# Substitutions in a nanobody against a Phycisphaerae acyl-CoA thioesterase

Target, acyl-CoA thioesterase from Phycisphaerae: MAPETKGGAAASAPTPNAPTPTRGATRVRVRYCECDSMGVAHHASYVPWLEIGRTELLRATGVSYRTLESHGVFLVIVKLDVRYRRPIRYDDVVEVRTSVVGGSRVKIEHEYELVVVERDGEVKEEAVAAAATTLACVDGEGRVKELPGWLVAEETKRPRDGETK

Starting nanobody, numbered sequentially along the chain: QVQLVESGGGLVRTGGSLRLSCAASGSLFDENIWKWYRQAPGLQREWIATILLYSPNRYASSVEGRFTGSRENEETVYLYLNNLEPEDTAVYYCEVTDLETEETYWGQGTQVTVSS

A model of the two together, with the target as the first chain:
Amino acid sequence: MAPETKGGAAASAPTPNAPTPTRGATRVRVRYCECDSMGVAHHASYVPWLEIGRTELLRATGVSYRTLESHGVFLVIVKLDVRYRRPIRYDDVVEVRTSVVGGSRVKIEHEYELVVVERDGEVKEEAVAAAATTLACVDGEGRVKELPGWLVAEETKRPRDGETK
Amino acid sequence: QVQLVESGGGLVRTGGSLRLSCAASGSLFDENIWKWYRQAPGLQREWIATILLYSPNRYASSVEGRFTGSRENEETVYLYLNNLEPEDTAVYYCEVTDLETEETYWGQGTQVTVSS
């Protein structure tokens, strides 16, 4: 008989085994199902690409989002902003450049730049969209809780230099 | 400051349905989380639903499959109560947590009474 647990809330948050990067890049190839009949990416397709970007940035720490959830830490989107500057097309390769830009003890703020890096077999460097998300840290019932300390953005934690080494 | 007002409660027979509304007024920042609670006479306030914008809503097991929440806009949420039972009789409250200020606001509640 497995020992009785009082829910996952008793488990400690997982700890990283690598530095916590604040920037990352991931490439995705635009699929047919992500586009309209003209081969232009549908506006809703951008949201999964943003998720890929921030999820892979977290994975670089050695702690996946699935691992956070198994320890009772859930990150939910509470704000999403996308600016569509130029069309993305079927079969483009888009690089999702993700940065942690702020937050609080309960929020993480990401910014994203979407860049077409390949189109029609040709190497490109065309910025086509910008986005931002705010994630809130919650428990399984959606009650706001503090992030693991290593996920709190440096700007939130760090006092301004007057005496700091 | 933010004020929340619930509405839509009333008397309904077992098996009936109601739609509750919760509307916010005042300076609520756009980064927020909405929840529904209820409190039956003599009991502690019970969490029943969390309304999420880009993820499936979460529900207490006692109401899952019967209650559905939705977000109408930045200032209004609904809770659809279906297949009501006498044990659903309670005052229903909405709650919003403003993530910028970290303040939590509660409504005054709306009474739901389910008769047999």
């Amino acid at each position: 008989m497995a020992p009785e647990t009082k829910g996952g809330a008793a488990a400690s948050a997982p700890t990283p085994n690598a530095p916590t990067p604040t920037r990352g890049a991931t490439r995705v190839r635009v699929r047919y199902c992500e586009c309209d009949s003209m081969g232009v990416a549908h506006h809703a397709s951008y949201v999964p690409w943003l998720e890929i970007g921030r999820t892979e940035l977290l994975r670089a720490t050695g702690v996946s989002y699935r691992t956070l959830e198994s320890h009772g830490v859930f990150l939910v989107i509470v704000k999403l902003d996308v600016r569509y500057r130029r069309p993305i097309r079927y079969d483009d390769v888009v690089e999702v450049r993700t940065s942690v830009v702020g937050g609080s003890r309960v929020k993480i703020e990401h910014e994203y730049e979407l860049v077409v890096v390949e189109r029609d077999g040709e190497v490109k460097e065309e910025a086509v969209a910008a986005a931002a998300t705010t994630l809130a840290c919650v428990d399984g019932e959606g009650r706001v809780k503090e992030l693991p300390g290593w996920l709190v953005a440096e700007e939130t934690k760090r006092p301004r230099d007057g005496e700091t080494k | 400051q933010v004020q929340l007002v619930e509405s839509g409660g009333g008397l309904v027979r077992t098996g009936g349905s109601l739609r509750l509304s919760c509307a916010a007024s005042g300076s609520l920042f756009d980064e927020n989380i909405w929840k529904w609670y209820r409190q039956a006479p003599g009991l502690q306030r019970e969490w029943i639903a969390t309304i999420l914008l880009y993820s499936p809503n979460r529900y207490a097991s006692s109401v899952e499959g019967r209650f559905t929440g939705s977000r109408e806009n930045e200032e209004t949420v609904y809770l659809y109560l279906n297949n009501l039972e006498p044990e659903d009789t309670a005052v229903y409250y909405c709650e919003v947590t403003d993530l910028e200020t970290e303040e939590t606001y509660w409504g005054q509640g709306t009474q739901v009474t389910v008769s047999s």

All structures and binding outcomes here are predictions from modelled interfaces, not measurements.

## Tyr54→Asn and Leu99→Asp

Computationally, the binder carrying Tyr54→Asn and Leu99→Asp binds far less favorably than the starting design, which remains the current lead. Originally, CDR2 Tyr54 rests against target Ile77 and Leu80, while CDR3 Leu99 sits among target Val78, Lys107, Ala136 and Val144. The variant cannot be placed reliably, plausibly because small polar side chains suit neither of these largely hydrophobic patches.

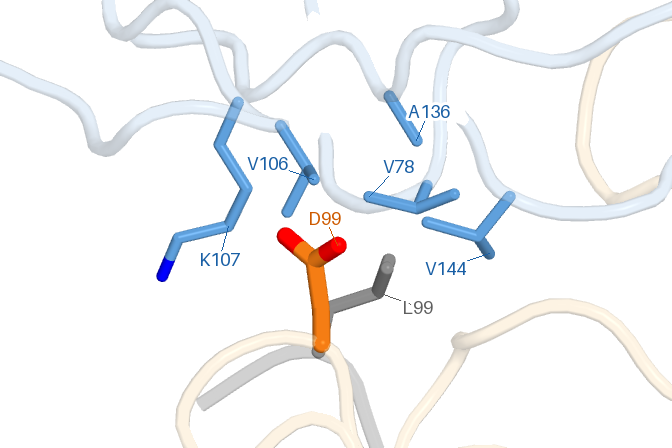
Leu99→Asp laid onto the earlier pose, with the old side chain gray, the new one orange and target residues, including Val78, Ala136 and Val144, blue. The close-ups each come from a single predicted structure, whose polar contacts are dashed; some don't hold up in repeat predictions, and the text doesn't count them.

## Asp30→Pro and Leu99→Ile

Set against the current lead, the Asp30→Pro and Leu99→Ile variant shows inferior predicted binding. Proline removes the salt bridge from CDR1 Asp30 to target Lys79, and binder Glu31 switches to that lysine, giving up its bonds to target Lys107 and Thr134. Ile99, branched nearer the backbone than leucine, no longer reaches target Val78. Either substitution could be responsible.

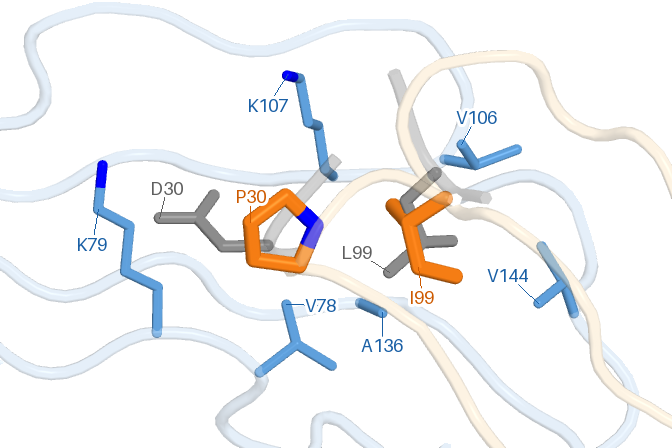
Leu99→Ile and Asp30→Pro with target Val78, Lys79, Lys107, Ala136 and Val144.

## Lys35→Asn and Tyr54→Lys

The Lys35→Asn and Tyr54→Lys variant is predicted to lose considerable affinity. In CDR1, Asn35 removes a positive charge near target Arg143 but only grazes target Glu141 and Gly142. Lys54 still meets target Ile77 and Leu80, while binder Arg58 loses contacts at target Asp139 and Gly140. Placing a charge beside hydrophobic residues may outweigh any relief from repulsion.

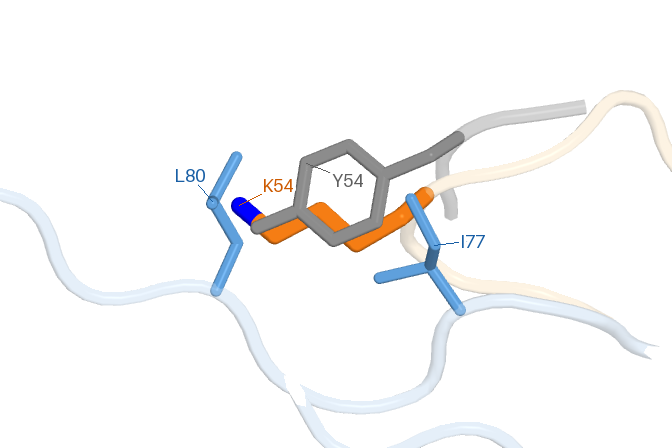
Tyr54→Lys with target Ile77 and Leu80.

## Leu52→Phe and Ser55→Asp

For Leu52→Phe with Ser55→Asp, the predicted binding outlook is positive, and this design becomes the current lead. In CDR2, Phe52 keeps leucine's contact with target Val76 and extends to target Gly142. Whereas Ser55 has no consistent partner, Asp55 lies against target Val76 and hydrogen-bonds to the backbone of target Ile77. Both may tighten the fit along this strand, though their contributions are not separated.

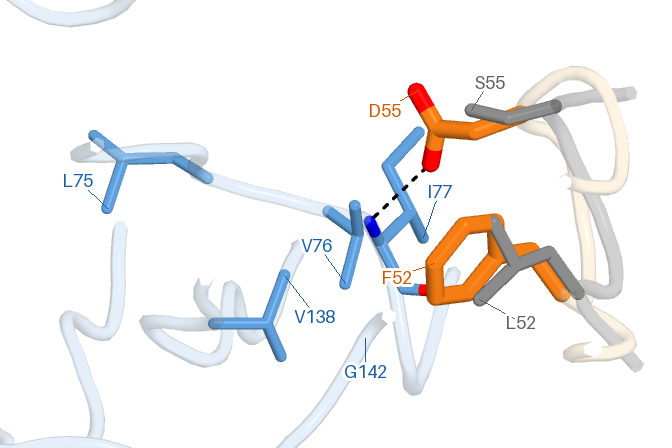
Leu52→Phe and Ser55→Asp with target Val76, Ile77 and Gly142.

## Glu31→Asp and Tyr54→Trp

In the model, the binder carrying Glu31→Asp and Tyr54→Trp binds far less favorably than the current lead. CDR1 Glu31 normally lies across target Val78 and Lys79, forming a salt bridge to target Lys107 and a hydrogen bond to target Thr134. Aspartate may be too short for this network, and tryptophan may fit tyrosine's site poorly, but the variant has no dependable pose to inspect.

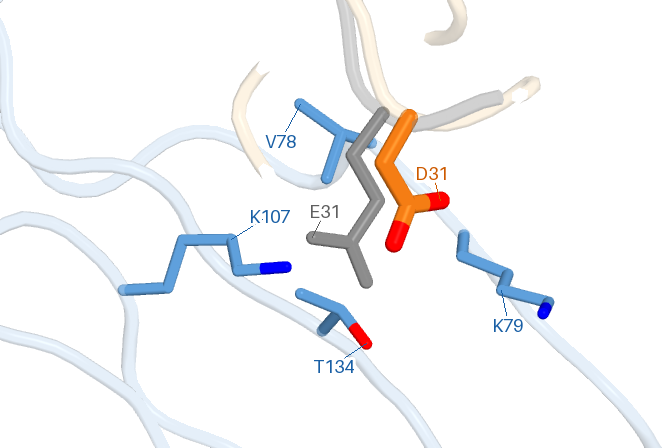
Glu31→Asp with target Val78, Lys79, Lys107 and Thr134.

## Phe29→Glu

When the Phe29→Glu variant is compared with the current lead, its predicted binding is about the same, and the substitution is not kept. CDR1 Phe29 only brushes target Lys107, and glutamate finds no lasting partner despite its complementary charge. Binder Glu102 also leaves target Val106, suggesting that both contacts are peripheral.

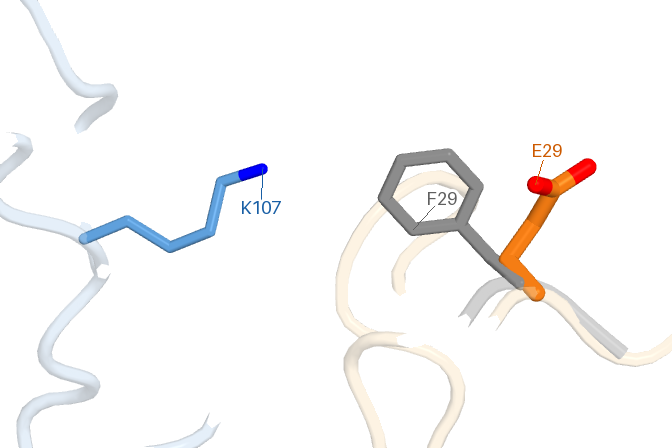
Phe29→Glu with target Lys107.

## Asn32→Trp and Asp55→Phe

The Asn32→Trp and Asp55→Phe variant loses much of its predicted affinity and has no trustworthy pose. CDR1 Asn32 makes only glancing contact with target Val78, but that need not mean there is room for tryptophan. Phenylalanine at binder position 55 cannot form a side-chain hydrogen bond to target Ile77. Added bulk at either site could contribute.

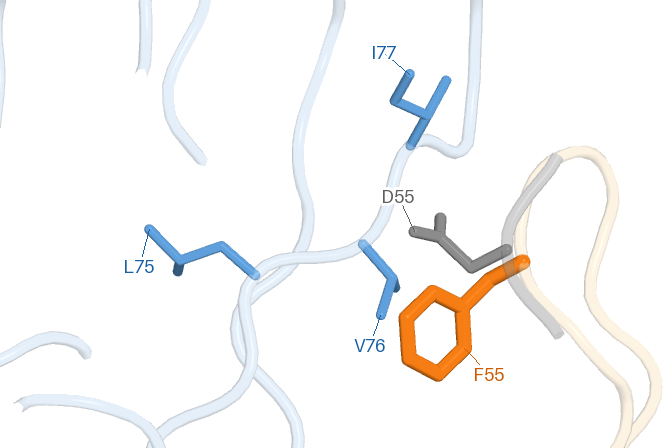
Asp55→Phe with target Leu75, Val76 and Ile77.

## Tyr54→Phe and Leu99→Phe

With Tyr54→Phe and Leu99→Phe, the computed binding outlook is strongly negative relative to the current lead. Phe54 still rests on target Ile77 and Leu80. Phe99 leaves target Val78 for Val106, and its backbone hydrogen-bonds to target Lys107. Binder Glu102 gains a hydrogen bond to target Ser104, while binder Asp55 loses its own to target Ile77. The new bonds apparently do not compensate.

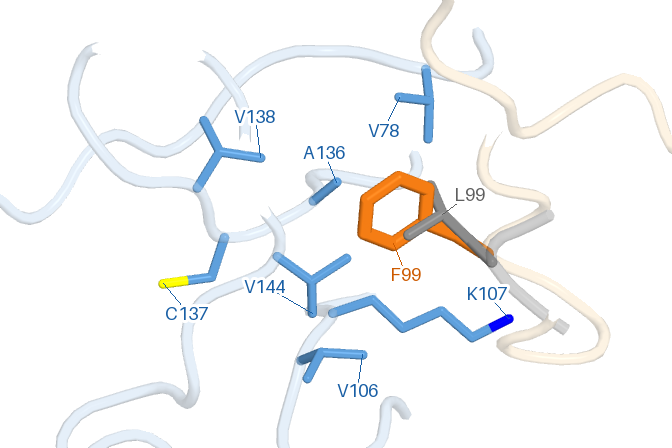
Leu99→Phe with target Val78, Val106, Lys107, Ala136 and Val144.

## Thr50→Arg

Computationally, the binder carrying Thr50→Arg binds much less favorably than the current lead. Arginine preserves this CDR2 threonine's hydrogen bond to the target Glu141 backbone and its contact with target Gly142. However, binder Arg58 loses its bonds to the target backbone at Asp139 and Gly140, and binder Phe52 leaves Gly142. The long, charged side chain probably disturbs its neighbors around this target loop.

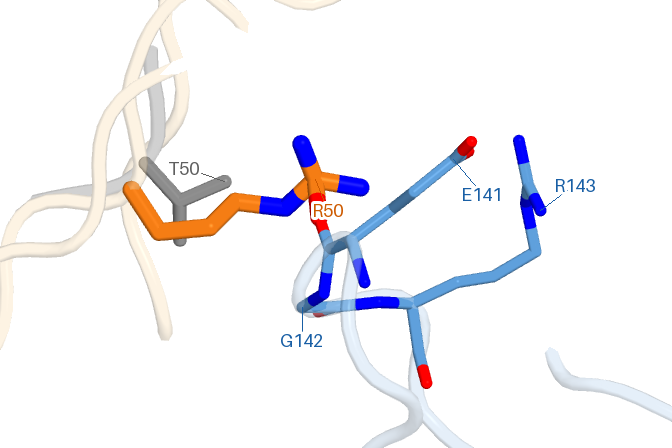
Thr50→Arg with target Glu141, Gly142 and Arg143.

## Asp30→Tyr and Glu31→Asp

Against the current lead, the Asp30→Tyr and Glu31→Asp variant has far inferior predicted binding. The original acidic pair forms salt bridges with target Lys79 and Lys107. Tyrosine removes one charge and aspartate shortens the reach of the other, which may explain why no reliable pose emerges.

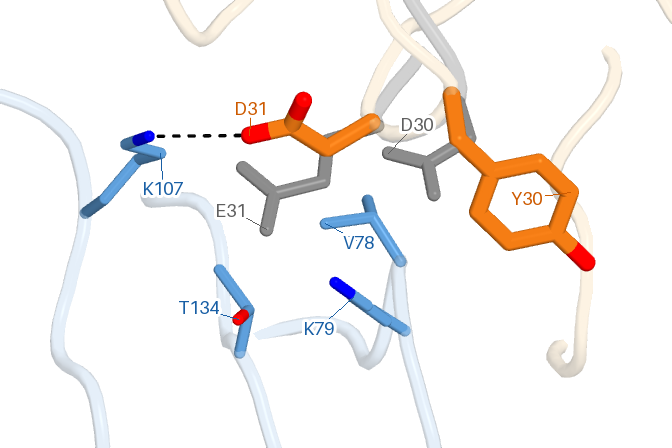
Glu31→Asp and Asp30→Tyr with target Val78, Lys79, Lys107 and Thr134.

## Tyr54→Trp and Arg58→Gln

The Tyr54→Trp and Arg58→Gln variant is expected to lose affinity. Trp54 keeps target Ile77 but exchanges target Leu80 for Val47. In CDR2, Arg58 lies against target Phe74 and bonds to the target backbone at Asp139 and Gly140, whereas Gln58 offers only a hydrogen bond to the target Gly142 backbone. Poorer coverage of either hydrophobic spot may be the cost.

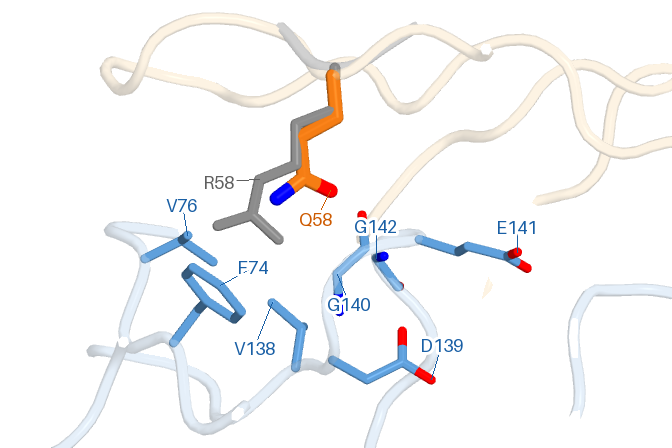
Arg58→Gln with target Phe74, Asp139, Gly140 and Gly142.

## Leu99→Tyr

For Leu99→Tyr, the predicted binding outlook is negative. Tyrosine retains target Ala136 and Val144, adds target Val106 and hydrogen-bonds to the target Cys137 backbone, but gives up leucine's packing with target Val78 and Lys107. The site seems to reward leucine's shape more than an extra polar bond.

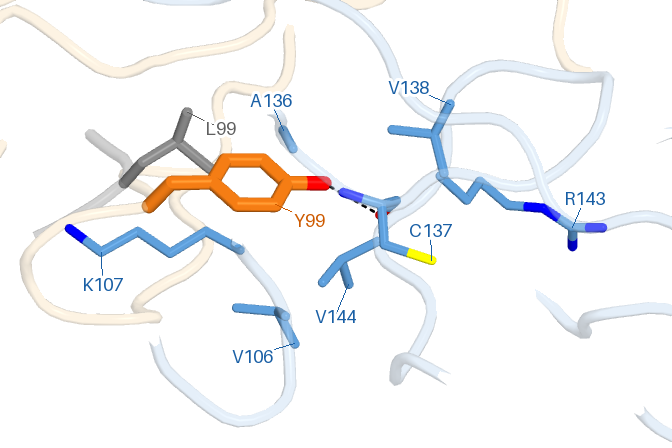
Leu99→Tyr with target Val106, Ala136, Cys137 and Val144.

## Asn32→Tyr and Lys35→Gln

As modelled, the binder carrying Asn32→Tyr and Lys35→Gln binds far less favorably than the current lead. Tyr32 loses asparagine's faint contact with target Val78. Gln35 replaces the positive charge near target Arg143, settles against that residue and bonds to the target Gly142 backbone. Meanwhile, binder Trp47 and Asp55 lose their hydrogen bonds to target Glu141 and Ile77, respectively, so the local gains may come with a poorer overall fit.

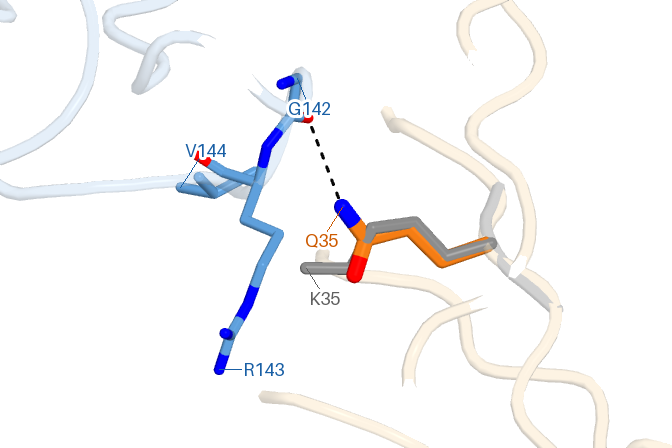
Lys35→Gln with target Gly142, Arg143 and Val144, the old binder laid onto the new pose.

## Asp55→Asn

Set beside the current lead, the Asp55→Asn variant shows inferior computed binding. Asparagine keeps both the packing with target Val76 and the bond to the target Ile77 backbone. Elsewhere, binder Phe52, Leu53 and Glu102 lose touch with target Gly142, Val78 and Val106, respectively. Aspartate's charge may help position CDR2, although its direct contacts do not explain the difference.

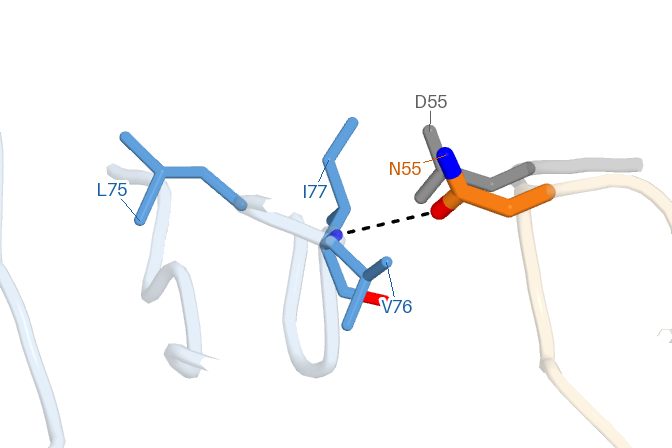
Asp55→Asn with target Leu75, Val76 and Ile77.

## Asp30→Tyr and Asp55→Leu

The Asp30→Tyr and Asp55→Leu variant suffers a large loss of predicted affinity and cannot be positioned with confidence. Tyrosine cannot reproduce the salt bridge to target Lys79, nor leucine the hydrogen bond to target Ile77. Such polar links may help orient the binder in a way that hydrophobic bulk does not.

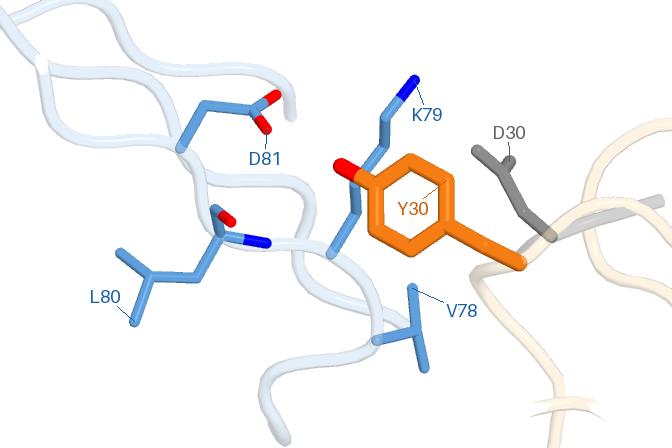
Asp30→Tyr laid onto the earlier pose, with target Val78, Lys79, Leu80 and Asp81.

## Tyr54→Phe

For Tyr54→Phe alone, the modelled binding outlook is strongly negative. Only a hydroxyl is removed, and the ring still lies against target Ile77 and Leu80, so the contacts do not explain the drop. This result also means that the earlier loss with Tyr54→Phe and Leu99→Phe cannot simply be assigned to position 99.

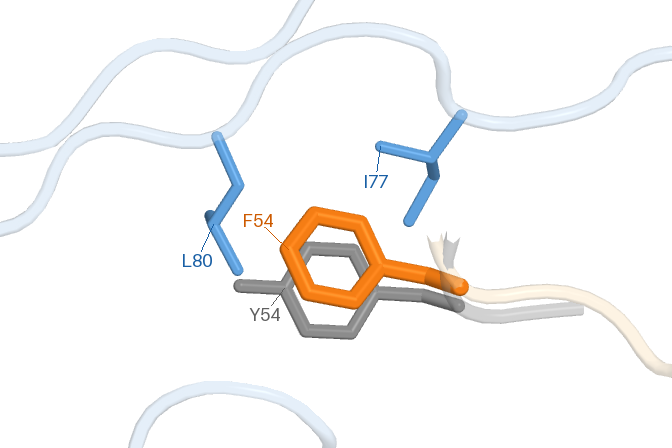
Tyr54→Phe with target Ile77 and Leu80.

## Arg58→Phe

Computationally, the binder carrying Arg58→Phe binds more favorably than the current lead and replaces it. Phenylalanine gives up arginine's hydrogen bonds to the target backbone at Asp139 and Gly140, but keeps the packing with target Phe74 and Gly140 and extends over target Glu141 and Gly142. A flat ring probably suits this aromatic neighbor and glycine-rich loop. The gain comes even though binder Phe52, Leu99 and Glu102 lose contact with target Gly142, Lys107 and Val106, respectively.

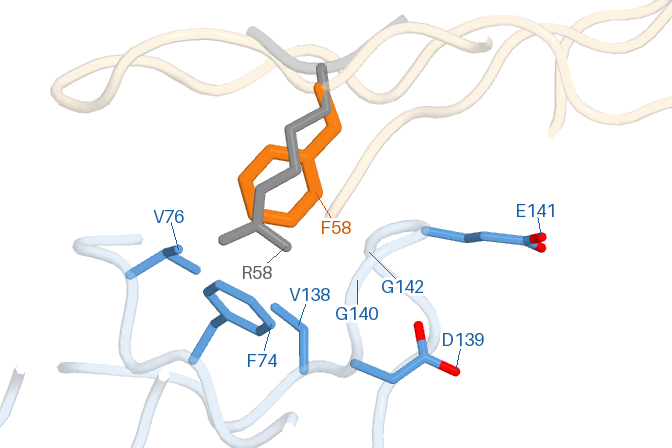
Arg58→Phe with target Phe74 and the loop from Asp139 to Gly142.

## Thr50→Tyr

Compared with the current lead, the Thr50→Tyr variant has far inferior predicted binding and yields no credible pose. Threonine fits against target Gly142 while bonding to the target Glu141 backbone. As with arginine at this position, the likely problem is too much bulk beside the loop.

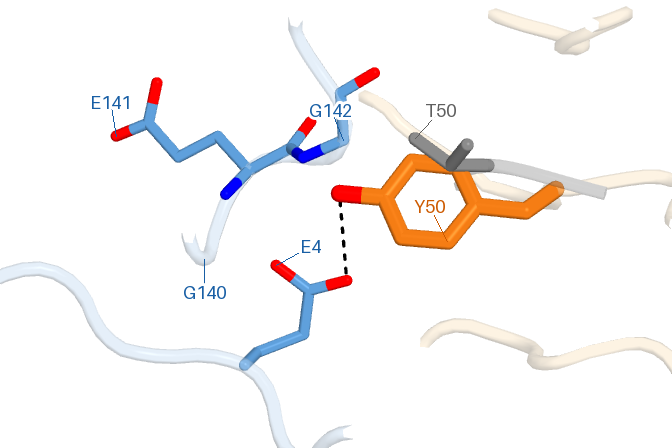
Thr50→Tyr with target Gly140, Glu141 and Gly142.

## The final design and what the target favors

The best design carries Leu52→Phe, Ser55→Asp and Arg58→Phe. Its interface is modelled with confidence, and its predicted binding is far better than that of the starting nanobody.

Final sequence: QVQLVESGGGLVRTGGSLRLSCAASGSLFDENIWKWYRQAPGLQREWIATIFLYDPNFYASSVEGRFTGSRENEETVYLYLNNLEPEDTAVYYCEVTDLETEETYWGQGTQVTVSS

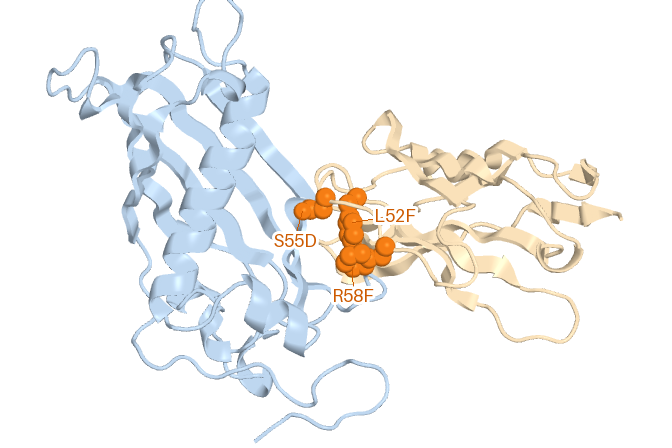
The final complex, with the target pale blue, the binder pale orange and side chains that differ from the start as orange spheres.

The predictions favor a binder that covers the target's hydrophobic strands with closely fitted side chains. In CDR2, this means tyrosine at 54 against target Ile77 and Leu80, Phe52 together with Asp55 at target Val76 and the Ile77 backbone, and phenylalanine at 58 across target Phe74 and the Gly140–Gly142 loop. Compact Thr50 and framework Trp47 hydrogen-bond to that loop. In CDR3, leucine is preferred at 99, where it reaches target Val78 as isoleucine, phenylalanine and tyrosine do not.

Around this core, the favored designs retain acidic side chains: binder Asp30 for target Lys79, and binder Glu31 and Glu100 for target Lys107. Positions 30 and 31 are varied only alongside other substitutions, and Trp47 and Glu100 are untested, so their individual weights are uncertain.

The predictions disfavor bulk at binder position 50, aromatic rings at 99, removal of the Tyr54 hydroxyl and neutral replacements for Asp55. Neither paired design that removes the charge of binder Lys35 improves predicted binding, despite nearby target Arg143. Overall, new hydrogen bonds appear to help only when the surrounding fit is preserved.